Client: How does a binder grip a helical surface where tryptophan and small greasy side chains lie among charged glutamates? The target is a tail assembly chaperone from Ancylobacter, or possibly one domain of it.

Target sequence: MPIMDQLHTAQAATIPMVRVRHGSVVFDIDSLDEALAFATAHPHPGGAYEEMLRLLRGATDPEDVAEAGHAFQWWAEATNLVAGPVRC

Starting minibinder, 82 residues: SPVAGLSAGERRALIRILEEELRILQGDLNNLFEEYVAKRIELLGKGDRRAKRRAYSEARRRFKELRARKRTAKKILIEARS

The predicted pose of the binder on its target:
């Protein structure tokens, strides 16, 4: 009985954590779903933004997931949406 | 600490220098991201997974270096302003 390889295609979409700012609120983003939600809430017209969204939407294997996560991180840094460390 | 022992005038000068450095580094991050994306788009038509991985790996290295420089400059700037 073949188990549909659904178990293997439903991998956790965890990405390297990125701390981002939306208004006065800071979020820790560590999944593709969170990254996509944040990016669509902060649209930036242009090919670079659209390519980053394509990567987030299409990543399925672990290496593409990692690349999509880094593309999100680099986009957030390039557009100055990354929150700095909290000072105590 | 690069801020420790500075006169008020020296501190103000350091702030101006770091503010300019951060503007330059931010521009470099923007340019690097655009450059990476342009390379990704170029590679879409070729199906060359090895070239894709090399471009990603190189971008990762360059971003890491620029982020480290930005992080250091921000840390010193926060101290100088405090």
């Amino acid at each position: 009985m073949p188990i549909m390889d659904q178990l293997h295609t439903a991998q956790a979409a965890t990405i390297p954590m990125v701390r981002v700012r939306h208004g006065s609120v800071v979020f820790d983003i560590d999944s593709l779903d969170e990254a996509l939600a944040f990016a669509t809430a902060h649209p930036h017209p242009g090919g670079a933004y659209e390519e980053m969204l394509r990567l987030l939407r299409g990543a399925t294997d672990p290496e593409d997931v990692a690349e999509a996560g880094h593309a999100f991180q680099w986009w957030a840094e390039a557009t100055n949406l990354v929150a700095g460390p909290v000072r105590c | 600490s690069p801020v420790a022992g500075l006169s008020a005038g020296e501190r103000r000068a350091l702030i101006r220098i770091l503010e300019e450095e951060l503007r330059i580094l931010q521009g470099d991050l923007n340019n690097l991201f655009e450059e990476y994306v342009a390379k990704r788009i170029e590679l879409l038509g070729k199906g060359d997974r090895r070239a894709k991985r090399r471009a990603y790996s190189e971008a990762r290295r360059r971003f890491k270096e620029l982020r480290a420089r930005k992080r250091t400059a921000k840390k010193i700037l926060i101290e100088a302003r405090s």

Consultant: It has to cover nonpolar surface without stranding charges away from water or a partner. All the structures and binding effects discussed here are computed, and none is measured. Each mutant is built from the best design so far, the incumbent, and compared with it.

Client: Take K52->F, in the binder's second helix. The lysine forms salt bridges with target D64 and E67. What happens?

Consultant: That replacement is expected to enhance affinity greatly, and the mutant becomes the incumbent. The salt bridges go, and F52 rests against target E67. Glutamate has a nonpolar stem beneath its charge, and covering it may be worth more than ion pairs that compete with water.

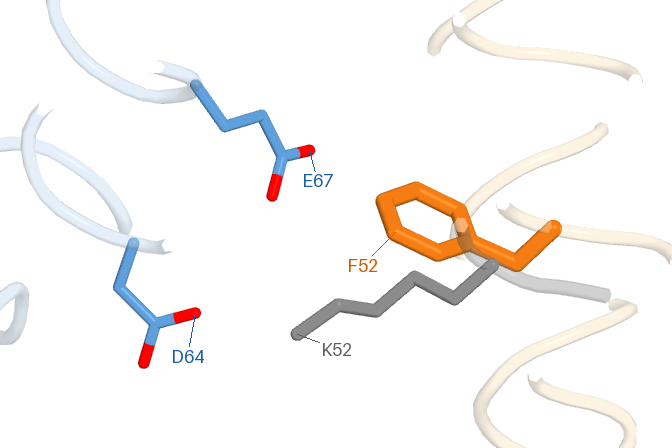
Binder K52->F beside target D64 and E67, with the old side chain gray, the new one orange and target residues blue. In every panel, a dashed line is a polar contact in that particular model; the description keeps to bonds found in a majority of the models.

Client: What about F63->Y? This phenylalanine, also in the second helix, lies against target W74.

Consultant: A large reduction in affinity is expected, so F63 stays. The mutant cannot be placed reliably on the target, which leaves no new contacts to inspect. Tyrosine adds only a hydroxyl, so I infer that the position is particular about the shape and polarity of its occupant.

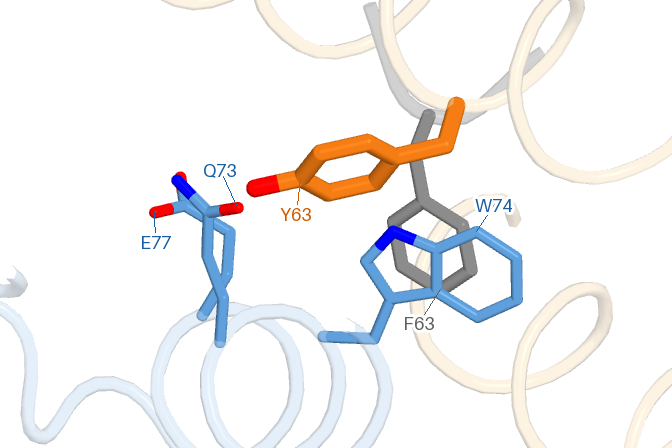
Binder F63->Y with target Q73, W74 and E77.

Client: Suppose F63->L comes with K70->H, further along that helix. Binder F63 touches target W74, and binder K70 forms a salt bridge with target E77.

Consultant: Together they are expected to reduce affinity sharply, and neither is kept. No dependable bound arrangement emerges. Leucine lacks a flat ring, while histidine is shorter than lysine and mostly uncharged, so either replacement could be responsible.

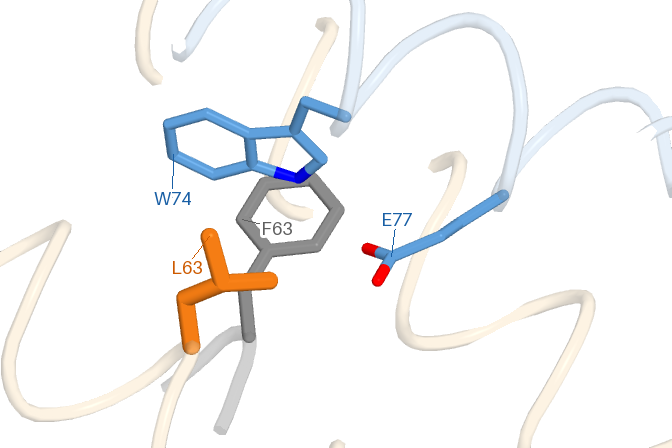
Binder F63->L with target W74 and E77.

Client: And V37->I with F63->I? Binder V37, in the first helix, sits against target A48 and E51, while F63 meets target W74.

Consultant: This pair is expected to reduce affinity severely, so the incumbent stands. How the mutant would dock is uncertain. Isoleucine might crowd position 37, or its branched shape might be a poor substitute for the ring at 63. The effects cannot be separated here.

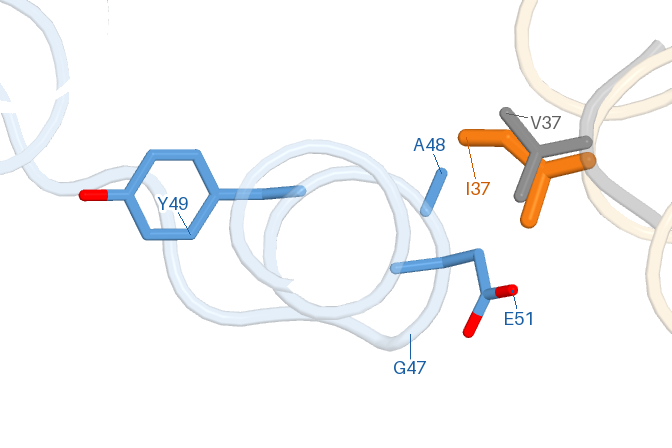
Binder V37->I, laid onto the incumbent's pose, with target G47, A48, Y49 and E51.

Client: How does I41->L fare with Y56->D? In the first helix, I41 touches target E51. In the second, Y56 lies against target E67, H70 and W74 and hydrogen-bonds to that histidine.

Consultant: The expected effect is a steep reduction in affinity, and both are set aside. There is no trustworthy model of the complex. Aspartate removes a broad ring and brings negative charge near target E67, a plausible cause, although the leucine may contribute too.

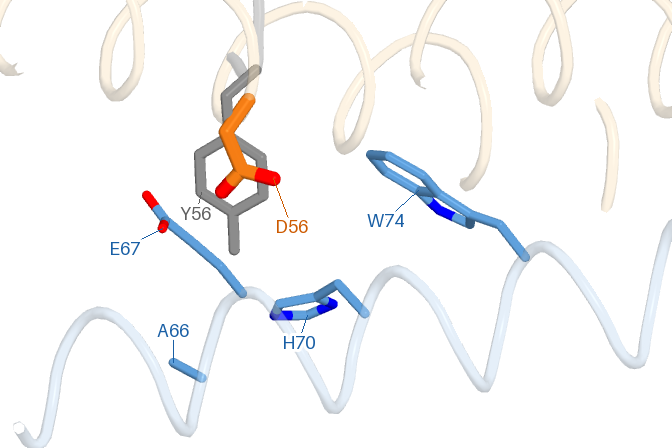
Binder Y56->D with target A66, E67, H70 and W74.

Client: Consider R53->M, in the second helix. In the incumbent, this arginine only grazes target E63.

Consultant: Methionine there is expected to reduce affinity greatly, so R53 remains. The mutant has no reliable placement, and so faint a contact does not explain the loss. Positive charge near an acidic stretch of the target may matter, but that is conjecture.

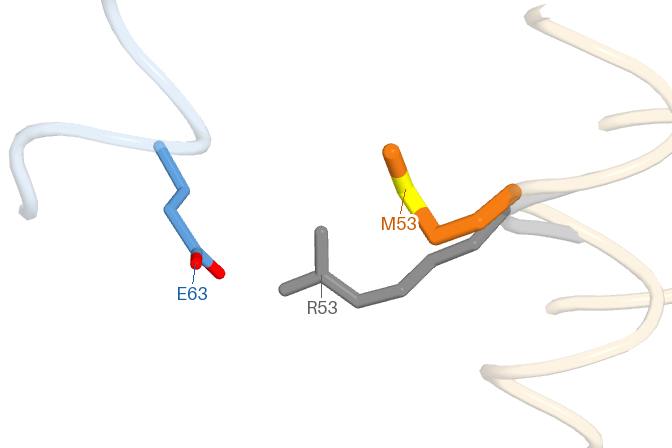
Binder R53->M, superimposed on the incumbent's pose, with target E63.

Client: What does Y56->R do alone? That is the tyrosine touching target E67, H70 and W74, with a hydrogen bond to H70.

Consultant: It is expected to reduce affinity by a wide margin, and the tyrosine stays. R56 makes salt bridges with target E63 and E67, but the contacts with target H70 and W74 disappear, and binder F52 loses its hold on E67. The new ion pairs apparently cannot repay the lost aromatic packing.

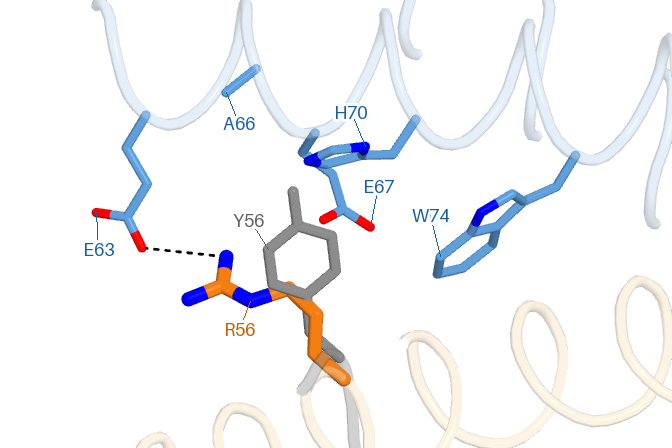
Binder Y56->R with target E63, A66, E67, H70 and W74.

Client: And K75->I? This lysine sits late in the binder's second helix and has no lasting contact with the target.

Consultant: Here the replacement is expected to enhance affinity, and I75 joins F52 in the incumbent. The isoleucine has no steady target partner in this mutant either, so contacts do not account for the gain. An effect on the binder's own helix is one possibility.

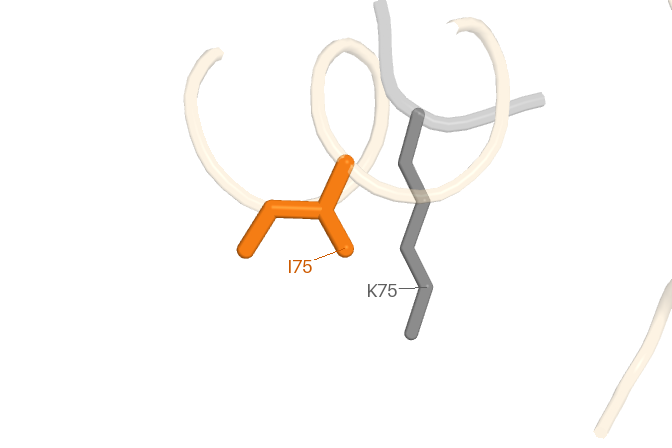
Binder K75->I, with no target residue near enough to be drawn.

Client: With I75 in place, how does Y56->R fare? The tyrosine being replaced again meets target E67, H70 and W74.

Consultant: Once more a large reduction in affinity is expected, and the incumbent is retained. Arginine pairs with target E63 and E67 as before, and binder F52 again parts from E67. This suggests that Y56 both covers the target and helps keep the neighboring ring seated.

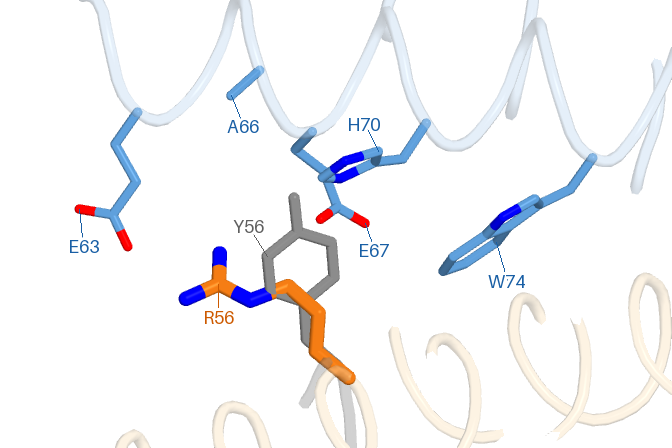
Binder Y56->R in the I75 background, with target E63, A66, E67, H70 and W74.

Client: In the first helix, what about R40->H? The arginine forms salt bridges with target E51 and E67 and leans on target L55 and E67.

Consultant: Histidine is expected to reduce affinity strongly, so it is not adopted. The bound geometry is unresolved. Arginine offers a long stem for packing and a charged tip between the glutamates, and histidine probably supplies neither the reach nor the charge.

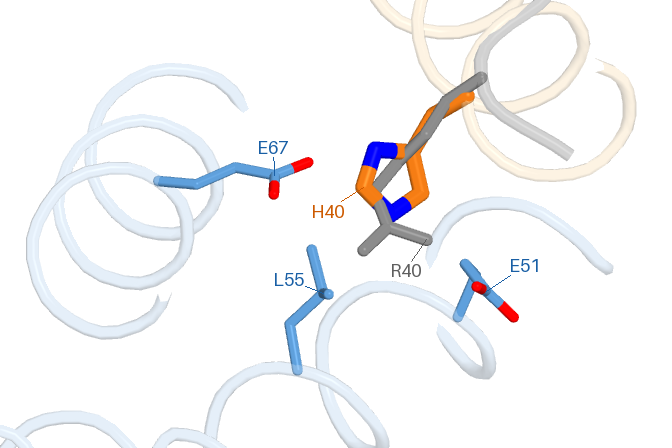
Binder R40->H, overlaid on the incumbent's pose, with target E51, L55 and E67.

Client: And F33->N in the same helix? That ring nestles among target A48, M52, W74, W75 and A78.

Consultant: Expect a major reduction in affinity; the incumbent keeps F33. No convincing complex is predicted. The ring's partners form a nonpolar patch, which a small, polar asparagine would likely leave poorly filled.

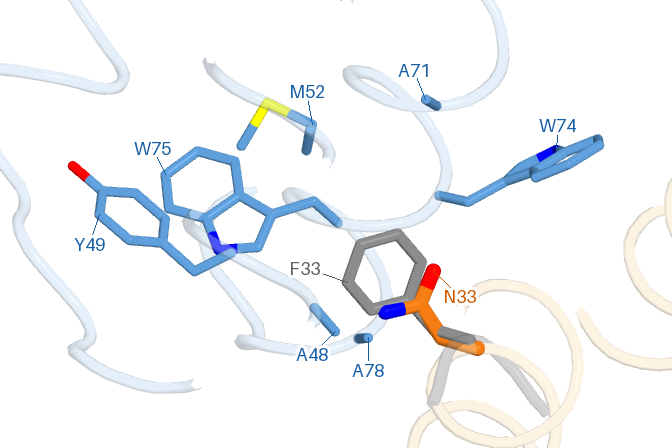
Binder F33->N, laid onto the incumbent's pose, with target residues including A48, M52, W74, W75 and A78.

Client: What of F63->M by itself, replacing the binder ring that contacts target W74?

Consultant: It too is expected to reduce affinity greatly, and it is dropped. Its position on the target is indeterminate. Methionine is nonpolar and flexible, so greasiness alone seems insufficient. Taken with the tyrosine result, this points to a close fit for the plain phenyl ring.

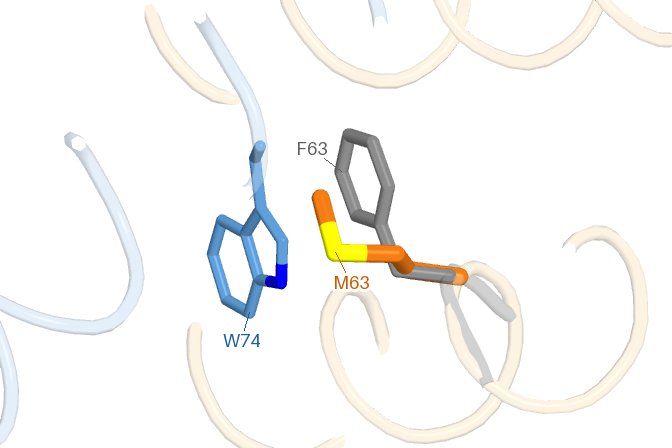
Binder F63->M with target W74.

Client: Consider N30->K with K74->Q. Binder N30, in the first helix, just brushes target A78. Binder K74, in the second, has no stable target contact.

Consultant: The pair is expected to enhance affinity, and both pass into the incumbent. K30 still only skims target A78, while Q74 now lies against P85 in a target loop, and binder I78 also gains contact with that proline. Better coverage of the loop may explain the gain, but neither replacement can be credited alone.

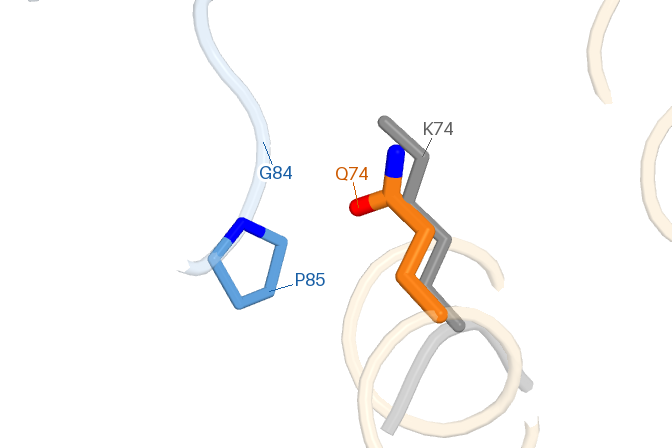
Binder K74->Q with target G84 and P85.

Client: How about Q26->H with F63->R? In the first helix, Q26 hydrogen-bonds to the backbone of target E77 and A78 and touches target N80. Binder F63 rests on target W74.

Consultant: Affinity is expected to be far lower, so neither goes forward. The predictions settle on no clear binding mode. Histidine may miss the backbone bonds that glutamine reaches, and arginine puts charge where the phenyl ring sits. Given the other results at 63, this says little about position 26 itself.

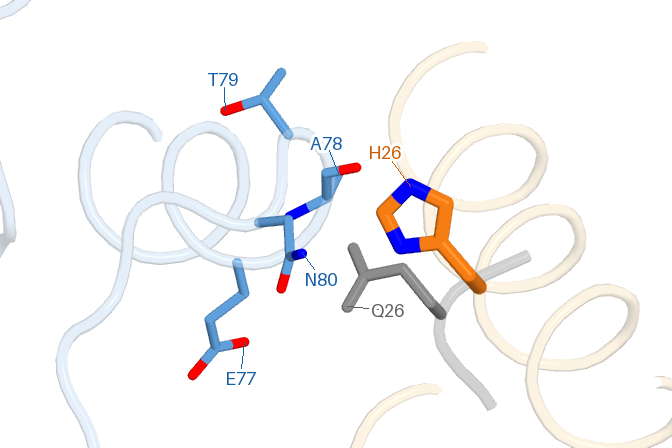
Binder Q26->H with target E77, A78, T79 and N80.

Client: What happens with S82->A? The serine, in the loop at the binder's tail, makes glancing contact with target R87.

Consultant: Expected affinity is essentially unchanged, and the incumbent keeps its serine. A82 has no persistent target contact, while binder F33 picks up contact with target M52. The tail residue probably contributes little either way.

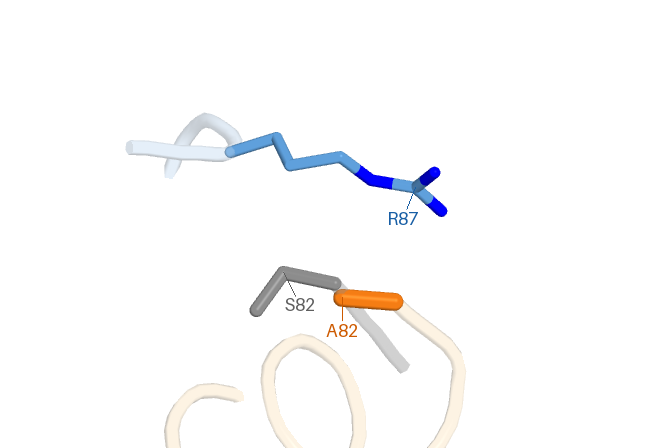
Binder S82->A with target R87.

Client: And I41->V, where the first helix's isoleucine leans against target E51?

Consultant: That is expected to leave affinity about the same, so I41 is retained. Valine still reaches target E51, suggesting that isoleucine's extra carbon is dispensable.

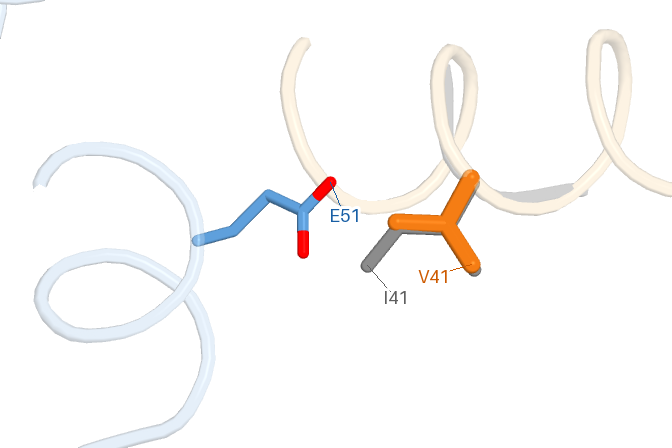
Binder I41->V with target E51.

Client: Which design comes out best overall?

Consultant: The one carrying N30->K, K52->F, K74->Q and K75->I. Together they are expected to enhance affinity greatly over the start, and the interface is predicted with confidence. In this complex, binder I75 also touches target P85.

Final sequence: SPVAGLSAGERRALIRILEEELRILQGDLKNLFEEYVAKRIELLGKGDRRAFRRAYSEARRRFKELRARKRTAQIILIEARS

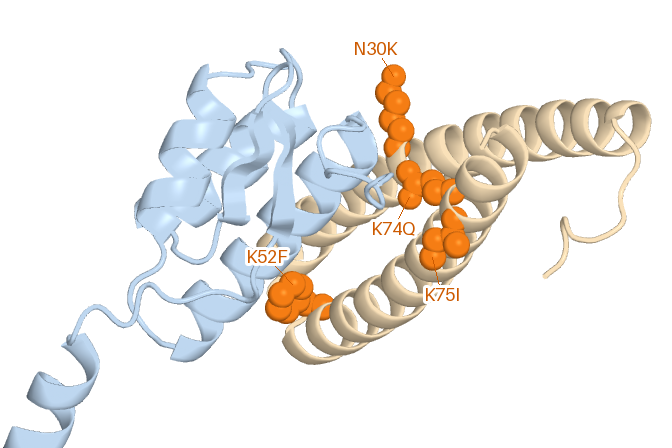
The whole final complex, with the target pale blue, the binder pale orange and the side chains that differ from the start as orange spheres.

Client: So what does this target want from a binder?

Consultant: The predictions favor aromatic rings around target W74: binder F33 in the nonpolar patch, Y56 with its hydrogen bond to target H70, and phenylalanine specifically at 63. Binder Y36, A59 and R60 complete that enclosure, though none is varied.

Along the acidic surface, they favor a long, positive side chain at binder 40, bridging target E51 and E67, and arginine over methionine at 53. At binder 52, however, they prefer a phenyl ring to lysine. At the other end, the favored design holds the target backbone with Q26, pairs K70 with target E77, and covers target P85 with R71, Q74, I75 and I78.

Binder positions 41 and 82 appear to tolerate small changes. The predictions argue against making 33 small and polar, putting histidine at 40, or accepting near matches for phenylalanine at 63. They also disfavor trading the ring at 56 for a charge, even when that creates new salt bridges.